Client: What are the target and the starting design?

Consultant: The target is an enoyl-CoA hydratase from a Chloroflexota bacterium: MNGPAIGIGASYALACDIRIATPEAYILEAFINIGLAPDGGVSWLLPRLAGTGIAYEMFFTGKPLQAADAHRLGVINRIVPAERLEEEVRDLANQLASQPRQAVAAAKRAVIHALTSTYEEAMEFESYLQEAQAASPEFAEGVQNFLARRAKK

The starting design is a 64-residue minibinder: DSPPLWFAPLFIEDDDDDDDDDYELYYLIIKSDDDEFELYDADGEELDEDEADEILEKLFDQFR

Here is the predicted structure of the unmutated complex.
């Protein structure tokens, strides 16, 4: 992929779960510059993250969305200086890796399902996922750890 | 003089496991001014091209 940037890398990042950026970062979706339509699912993702108006402007003009604007819109979770990015990334990755894995997966499944569901359907899916979590070893361990900490105080 | 960068952690379900609740942590590092990216596993090891392609397919399939 050596050549002028068109936006497939940004499309990959928009499909991810969380985004952290430096102040100089921007999101580019410039398929228009080579006569292409948006690719990588970004025509579904970008309007949901930034609204249709911003999405149309980016797709039709190829203009980038700067990190500060993306953060204000909620597209980017945090802006950190470049010299702190590696530390922030490592801290977040470690925090995520330390979470109960099935609970994280359930939360992500619930969000993804909800993006195309009615409220009632989303609530039913939450109940389904929660029944599995209530029976899980990680929930049992979580409860035991919580009770043990309270008993020692 | 660092290029603009962003980091995008993601959880990808491992379809080859018998346990449907098993997710793997990956993260992406992307420079804003080109289409190049680096994909890493939870241990911080960069994936090779074939591994990266597989994870990217799962990334786009997660909304199906």
């Amino acid at each position: 992929m050596n050549g002028p940037a068109i936006g497939i890398g940004a499309s990959y990042a928009l499909a991810c779960d969380i985004r952290i950026a430096t102040p100089e970062a921007y999101i580019l979706e410039a398929f228009i510059n080579i006569g292409l339509a948006p690719d990588g699912g970004v025509s579904w993702l970008l309007p949901r993250l930034a609204g249709t108006g911003i999405a149309y402007e980016m797709f039709f003009t190829g203009k980038p969305l700067q990190a500060a604007d993306a953060h204000r819109l909620g597209v980017i979770n945090r802006i950190v200086p470049a010299e702190r990015l590696e530390e922030e990334v490592r801290d977040l990755a470690n925090q995520l890796a330390s979470q109960p894995r099935q609970a994280v997966a359930a939360a992500k499944r619930a969000v993804i399902h909800a993006l195309t569901s009615t409220y009632e359907e989303a609530m039913e899916f939450e109940s389904y996922l929660q029944e599995a979590q209530a029976a899980s070893p990680e929930f049992a361990e979580g409860v035991q750890n919580f009770l043990a900490r309270r008993a020692k105080k | 003089d660092s290029p603009p960068l962003w980091f995008a952690p993601l959880f990808i379900e491992d379809d080859d496991d018998d346990d449907d609740d098993d997710y793997e942590l990956y993260y992406l590092i992307i420079k804003s001014d080109d289409d190049e990216f680096e994909l890493y596993d939870a241990d911080g090891e960069e994936l090779d091209e074939d591994e990266a392609d597989e994870i990217l397919e799962k990334l786009f399939d997660q909304f199906r």

All structures and binding effects here are computed, and would take experiments to confirm.

Client: How does the binder sit?

Consultant: Its first strand, L5 to F11, runs along target D17 to T22, joined by backbone hydrogen bonds. Its second strand lays L25 against target A93 and L96, and L28 against target Y12, A13 and C16. Binder L56, L59 and F60 gather around target Y12, while binder Q62 and F63 reach target A15 and I112. Acidic binder residues form salt bridges with target R101 and R109.

Client: What does P9K do to this binder?

Consultant: P9, in the first strand, packs against target I18 and pairs with the backbone at D17 and I18. Predicted binding is reduced with lysine. The pose shifts, and K9 touches target C16 instead, lying close to target K108. Lost pairing and repulsion between like charges probably both contribute.

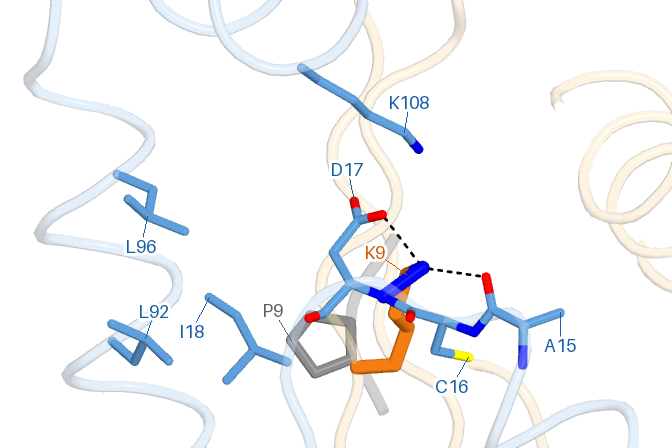
P9K near target D17, I18 and K108, with the old side chain gray, the new one orange and target residues blue. Dashes in these pictures mark polar contacts in a single prediction; the text counts only contacts that most of the models share.

Client: And E36I?

Consultant: This loop glutamate only grazes target M1 and N2. Predicted binding is essentially unchanged, so the starting design stays. I36 has no lasting contact, and although the pose shifts, gains and losses along the first strand seem to cancel.

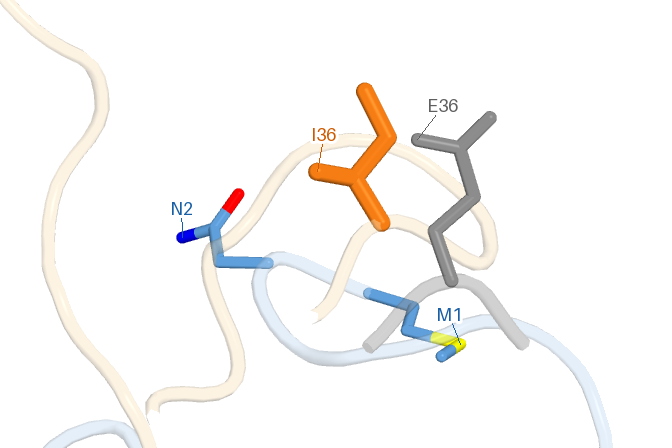
E36I beside target M1 and N2.

Client: What about D33N, in the same loop?

Consultant: D33 just brushes target A5 and Y26. The change is favored by the calculation and gives the best design so far. N33 packs against target Y26 and hydrogen-bonds to the backbone of E24 and Y26. Unlike aspartate, asparagine can donate hydrogen bonds and carries no charge, which may suit a spot near backbone carbonyls and the acidic E24.

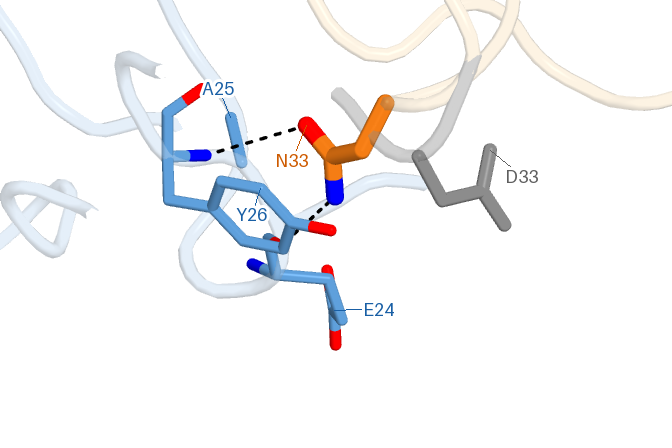
D33N with target E24, A25 and Y26.

Client: Suppose Y27M and D34M are added to that.

Consultant: Y27, in the second strand, rests on target A93 and hydrogen-bonds to its backbone; D34 hardly reaches target A5. The modelled interface deteriorates. M34 gains contacts with target G9 and A10, but M27 loses the hydrogen bond, and binder D35 loses its bonds to target G7 and I8. Either change could be responsible.

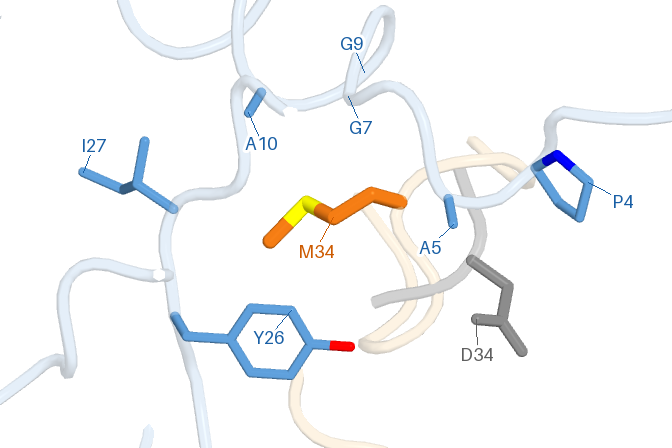
D34M near target A5, G9 and A10.

Client: How does F37Y fare together with F63Q?

Consultant: F37 lies against target Y12, and F63, near the binder's end, against target W44, L45 and I112. This variant is predicted to bind far more weakly. Y37 keeps its contact, whereas Q63 only skims I112, and binder Q62 loses its hydrogen bonds. I suspect the uncovered hydrophobic patch, though the pair cannot establish that.

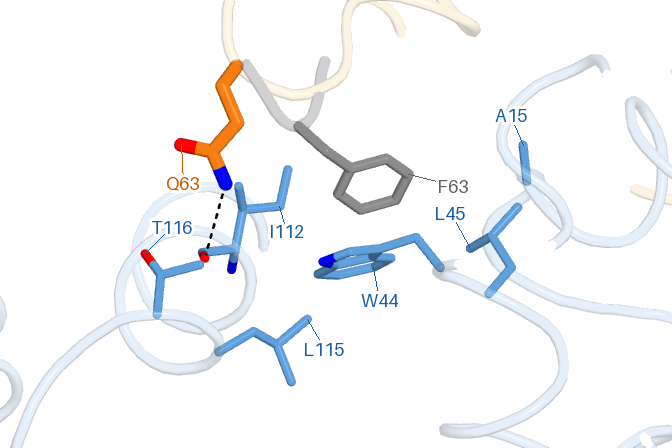
F63Q facing target W44, L45 and I112.

Client: What about Q62E with F63Y?

Consultant: Q62, in the binder's helix, hydrogen-bonds to target K108 and the backbone of A15, next to where F63 covers that patch. The pair is disfavored by the calculation. Y63 retains the packing and E62 forms a salt bridge with K108, but the A15 bond disappears, plausibly because glutamate cannot donate one. The added hydroxyl at 63 might also cost something.

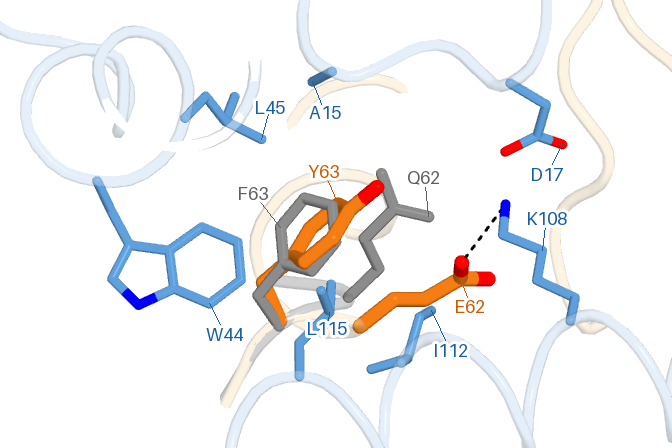
Q62E and F63Y among target A15, W44, L45, K108 and I112.

Client: And Q62T alone?

Consultant: It replaces the same glutamine that bridges target A15 and K108, and is expected to reduce affinity sharply. T62 touches target I112 but makes neither hydrogen bond. Threonine is polar too, yet probably too short to span these partners.

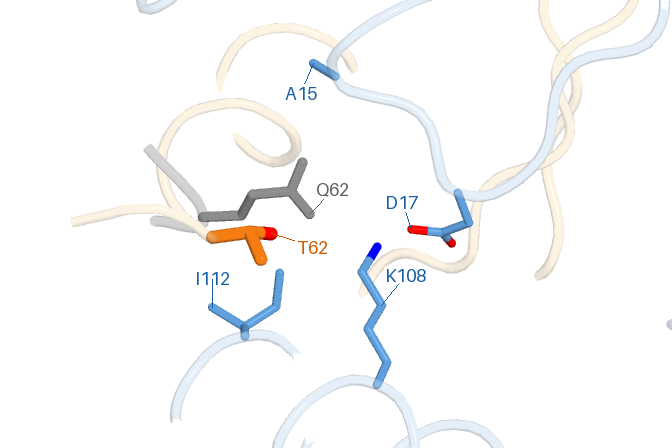
Q62T with target A15, K108 and I112.

Client: Back in the first strand, what happens with F7K?

Consultant: F7 pairs with the backbone of target I20 and leans on V89. Predicted binding drops. K7 keeps both contacts, reaches target L85 and forms a salt bridge with E86. Those additions do not explain a loss; perhaps this largely nonpolar surface prefers a phenyl ring to a flexible, charged chain.

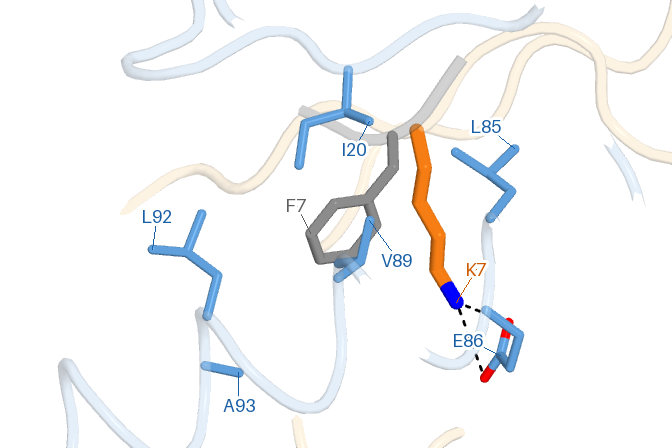
F7K near target I20, L85, E86 and V89.

Client: What does Y27I do?

Consultant: It removes the tyrosine that packs against target A93 and bonds to its backbone. The variant is predicted to bind more weakly. I27 touches target V89 instead. Like methionine earlier, it has no hydroxyl, which suggests that the link to A93 is worth more than a substitute hydrophobic contact.

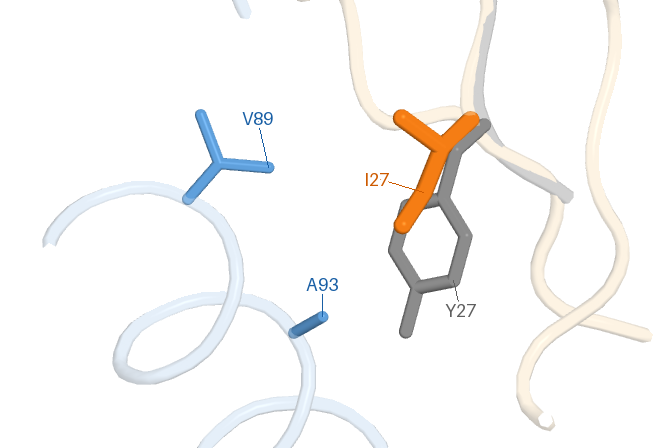
Y27I beside target V89 and A93.

Client: How about F7M?

Consultant: Here the ring on target V89 gives way to an uncharged chain. The calculation disfavors it. M7 keeps the pairing with target I20 and touches L85, E86 and V89, while binder P9 loses target L96. So charge is unlikely to be lysine's whole problem; phenylalanine's shape may matter.

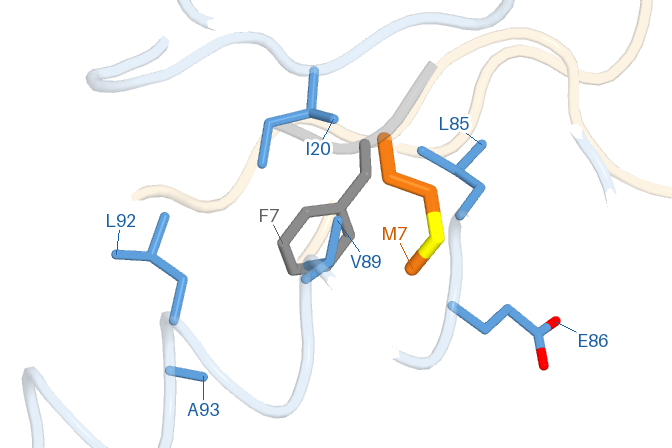
F7M with target I20, L85, E86 and V89.

Client: And E24V combined with F37Y?

Consultant: E24, in the second strand, forms a salt bridge with target R101, and F37 contacts target Y12. Predicted binding stays about level, and the D33N design remains the best so far. V24 scarcely meets R101, while Y37 still sits on Y12. The salt bridge looks dispensable, unless the tyrosine offsets its loss.

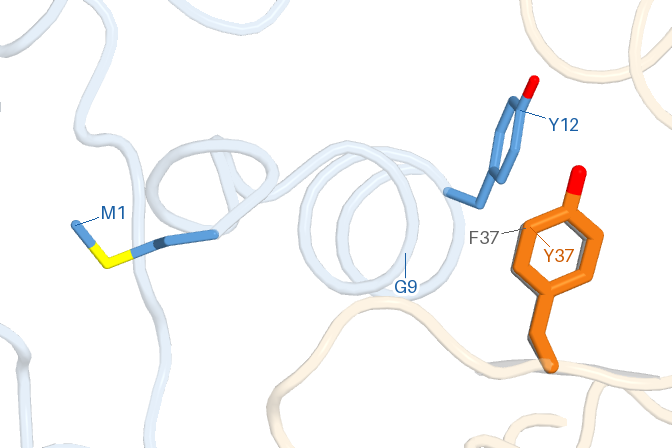
F37Y near target G9 and Y12.

Client: What about L59I in the helix?

Consultant: L59 touches target Y12, A15 and C16. The modelled interface comes out much the same, and the change is not kept. I59 holds only A15, while binder F37 picks up target G9. With other binder residues covering Y12, there seems to be some latitude here.

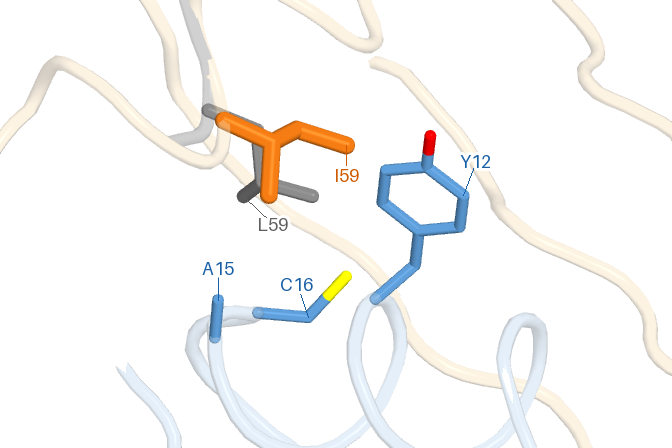
L59I against target Y12, A15 and C16.

Client: What happens with W6I?

Consultant: In the best design so far, this first-strand tryptophan spreads over target R19, A21, A25, Y26, I27 and I76. The modelled interface improves, and W6I is carried forward alongside D33N. I6 touches just R19 and A25, while binder L5 gains target L85. Fewer contacts hardly explain the gain, but a compact, beta-branched residue suits a strand and may let it settle better.

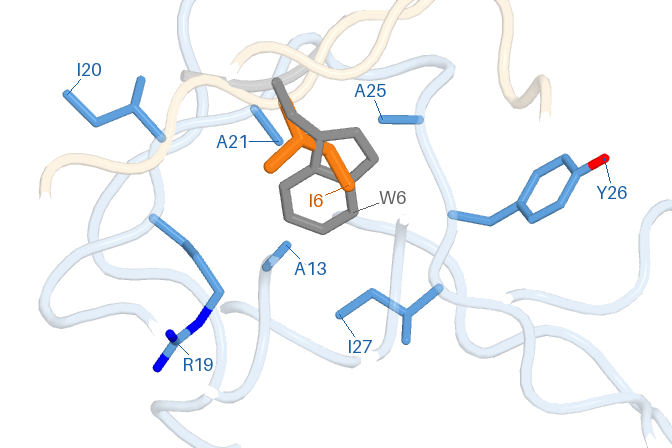
W6I among target R19, A21, A25, Y26 and I27.

Client: And L10Y with F11H?

Consultant: L10 rests on target C16. F11 ends the strand, packing against target L96 and V104 while its backbone bonds to D17 and K108. Predicted binding is greatly reduced. Y10 only grazes D17, and H11 has no stable contact. The strand's end apparently loses its hydrophobic anchoring, though the two effects cannot be separated.

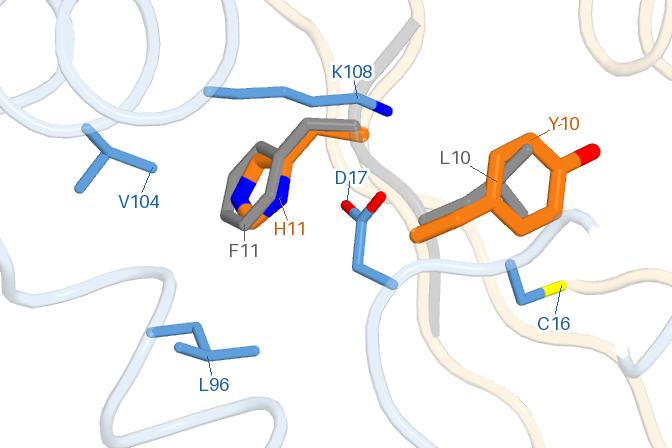
L10Y and F11H near target C16, D17, L96 and V104.

Client: What about K31L with F37Y?

Consultant: K31, in the second strand, has no regular contact with the target; F37 sits on target Y12. Together the changes are expected to enhance affinity, and both join the best design so far. L31 still makes no steady contact, Y37 stays on Y12, and binder F63 gains target L115. The contacts leave the cause unclear. An effect on the binder's own fold is possible, but neither change can be credited alone.

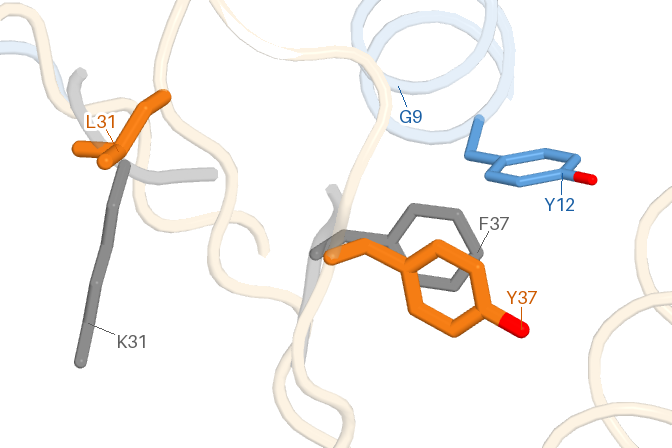
K31L and F37Y, with target G9 and Y12.

Client: How does F11L do on that background?

Consultant: It takes away the ring lying on target L96 and V104. The calculation strongly disfavors it. L11 keeps the backbone bonds to target D17 and K108 but loses both packing contacts, and the strand's other end loses bonds to target T22. Hydrophobicity alone seems insufficient; phenylalanine's size and flat face are probably needed.

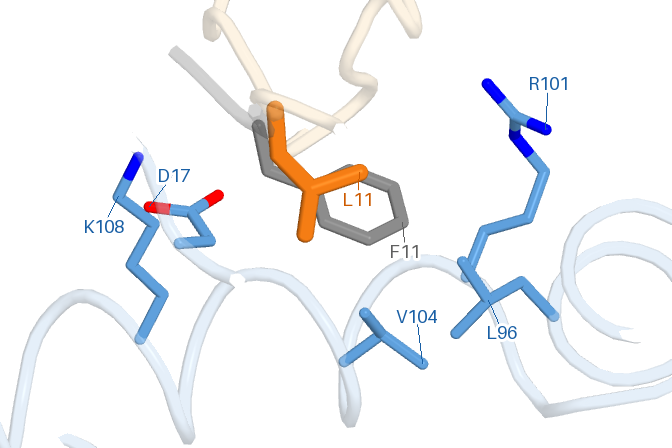
F11L with target D17, L96, V104 and K108.

Client: And F63Q by itself?

Consultant: F63 now covers target W44, L45, I112 and L115. The modelled interface deteriorates severely. Q63 hydrogen-bonds to the backbone of target A15 but leaves that patch, and one polar bond apparently cannot replace the burial. This also makes F63Q the likely cause of the drop when it accompanied F37Y.

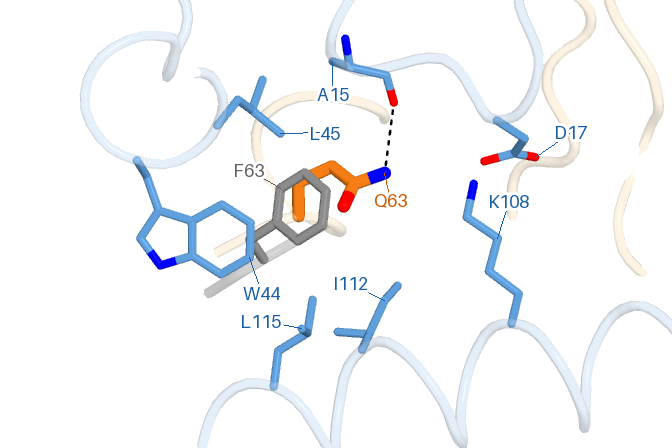
F63Q beside target A15, W44, L45, I112 and L115.

Client: What does L25P do?

Consultant: L25 extends from the second strand onto target L96 and A97. With proline, the design is predicted to bind more weakly. P25 makes no lasting contact. Besides giving up that packing, proline lacks a backbone NH and may distort the strand.

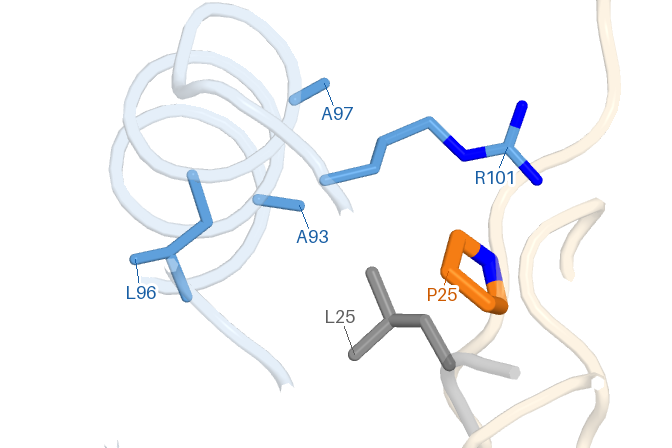
L25P near target L96 and A97.

Client: And F7Y with A42I?

Consultant: F7 contacts target I20 and V89, whereas A42, in a loop, has no steady partner on the target. Predicted binding falls steeply. Y7 keeps its contacts and adds target L85, and I42 reaches target A97. However, binder Y23 loses target K108 and R109, and binder Y27 loses its bond to target A93. The extra bulk may displace these neighbours, but either change could be to blame.

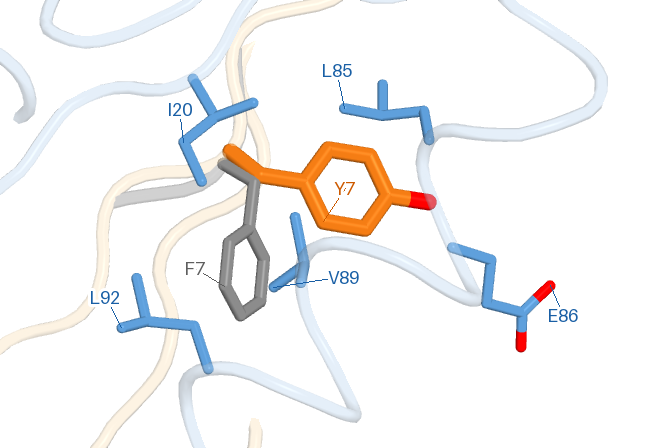
F7Y with target I20, L85 and V89.

Client: Which design is best overall?

Consultant: The one carrying W6I, K31L, D33N and F37Y: DSPPLIFAPLFIEDDDDDDDDDYELYYLIILSNDDEYELYDADGEELDEDEADEILEKLFDQFR

It is predicted to bind far more tightly than the start, with a confidently modelled interface. N33's earlier contacts are not evident in this final model, so their role remains tentative.

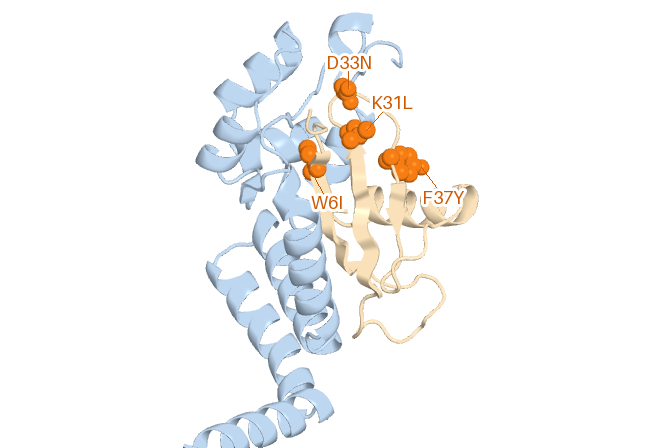
The final complex, with the target pale blue, the binder pale orange and side chains that differ from the start as orange spheres.

Client: So what does this target want from a binder?

Consultant: The predictions favor a strand paired along target D17 to T22, with hydrophobic anchors around it. The clearest are binder F11 on target L96 and V104, and binder F63 on target W44, L45, I112 and L115. Binder position 62 does best with glutamine, which bonds to both target A15 and K108.

Elsewhere on the binder, they favor phenylalanine at 7, proline at 9, leucine at 25 and a tyrosine at 27 that bonds to target A93. Isoleucine is preferred to tryptophan at 6, and asparagine to aspartate at 33. L31 and Y37 are supported only as a pair, while 36 and 59 each tolerate isoleucine.

They argue against shrinking the aromatic anchors or swapping them for small polar groups, shortening residue 62, putting proline at 25, or placing a positive charge at 9 beside target K108. An added salt bridge or a longer list of contacts is no guarantee of better predicted binding.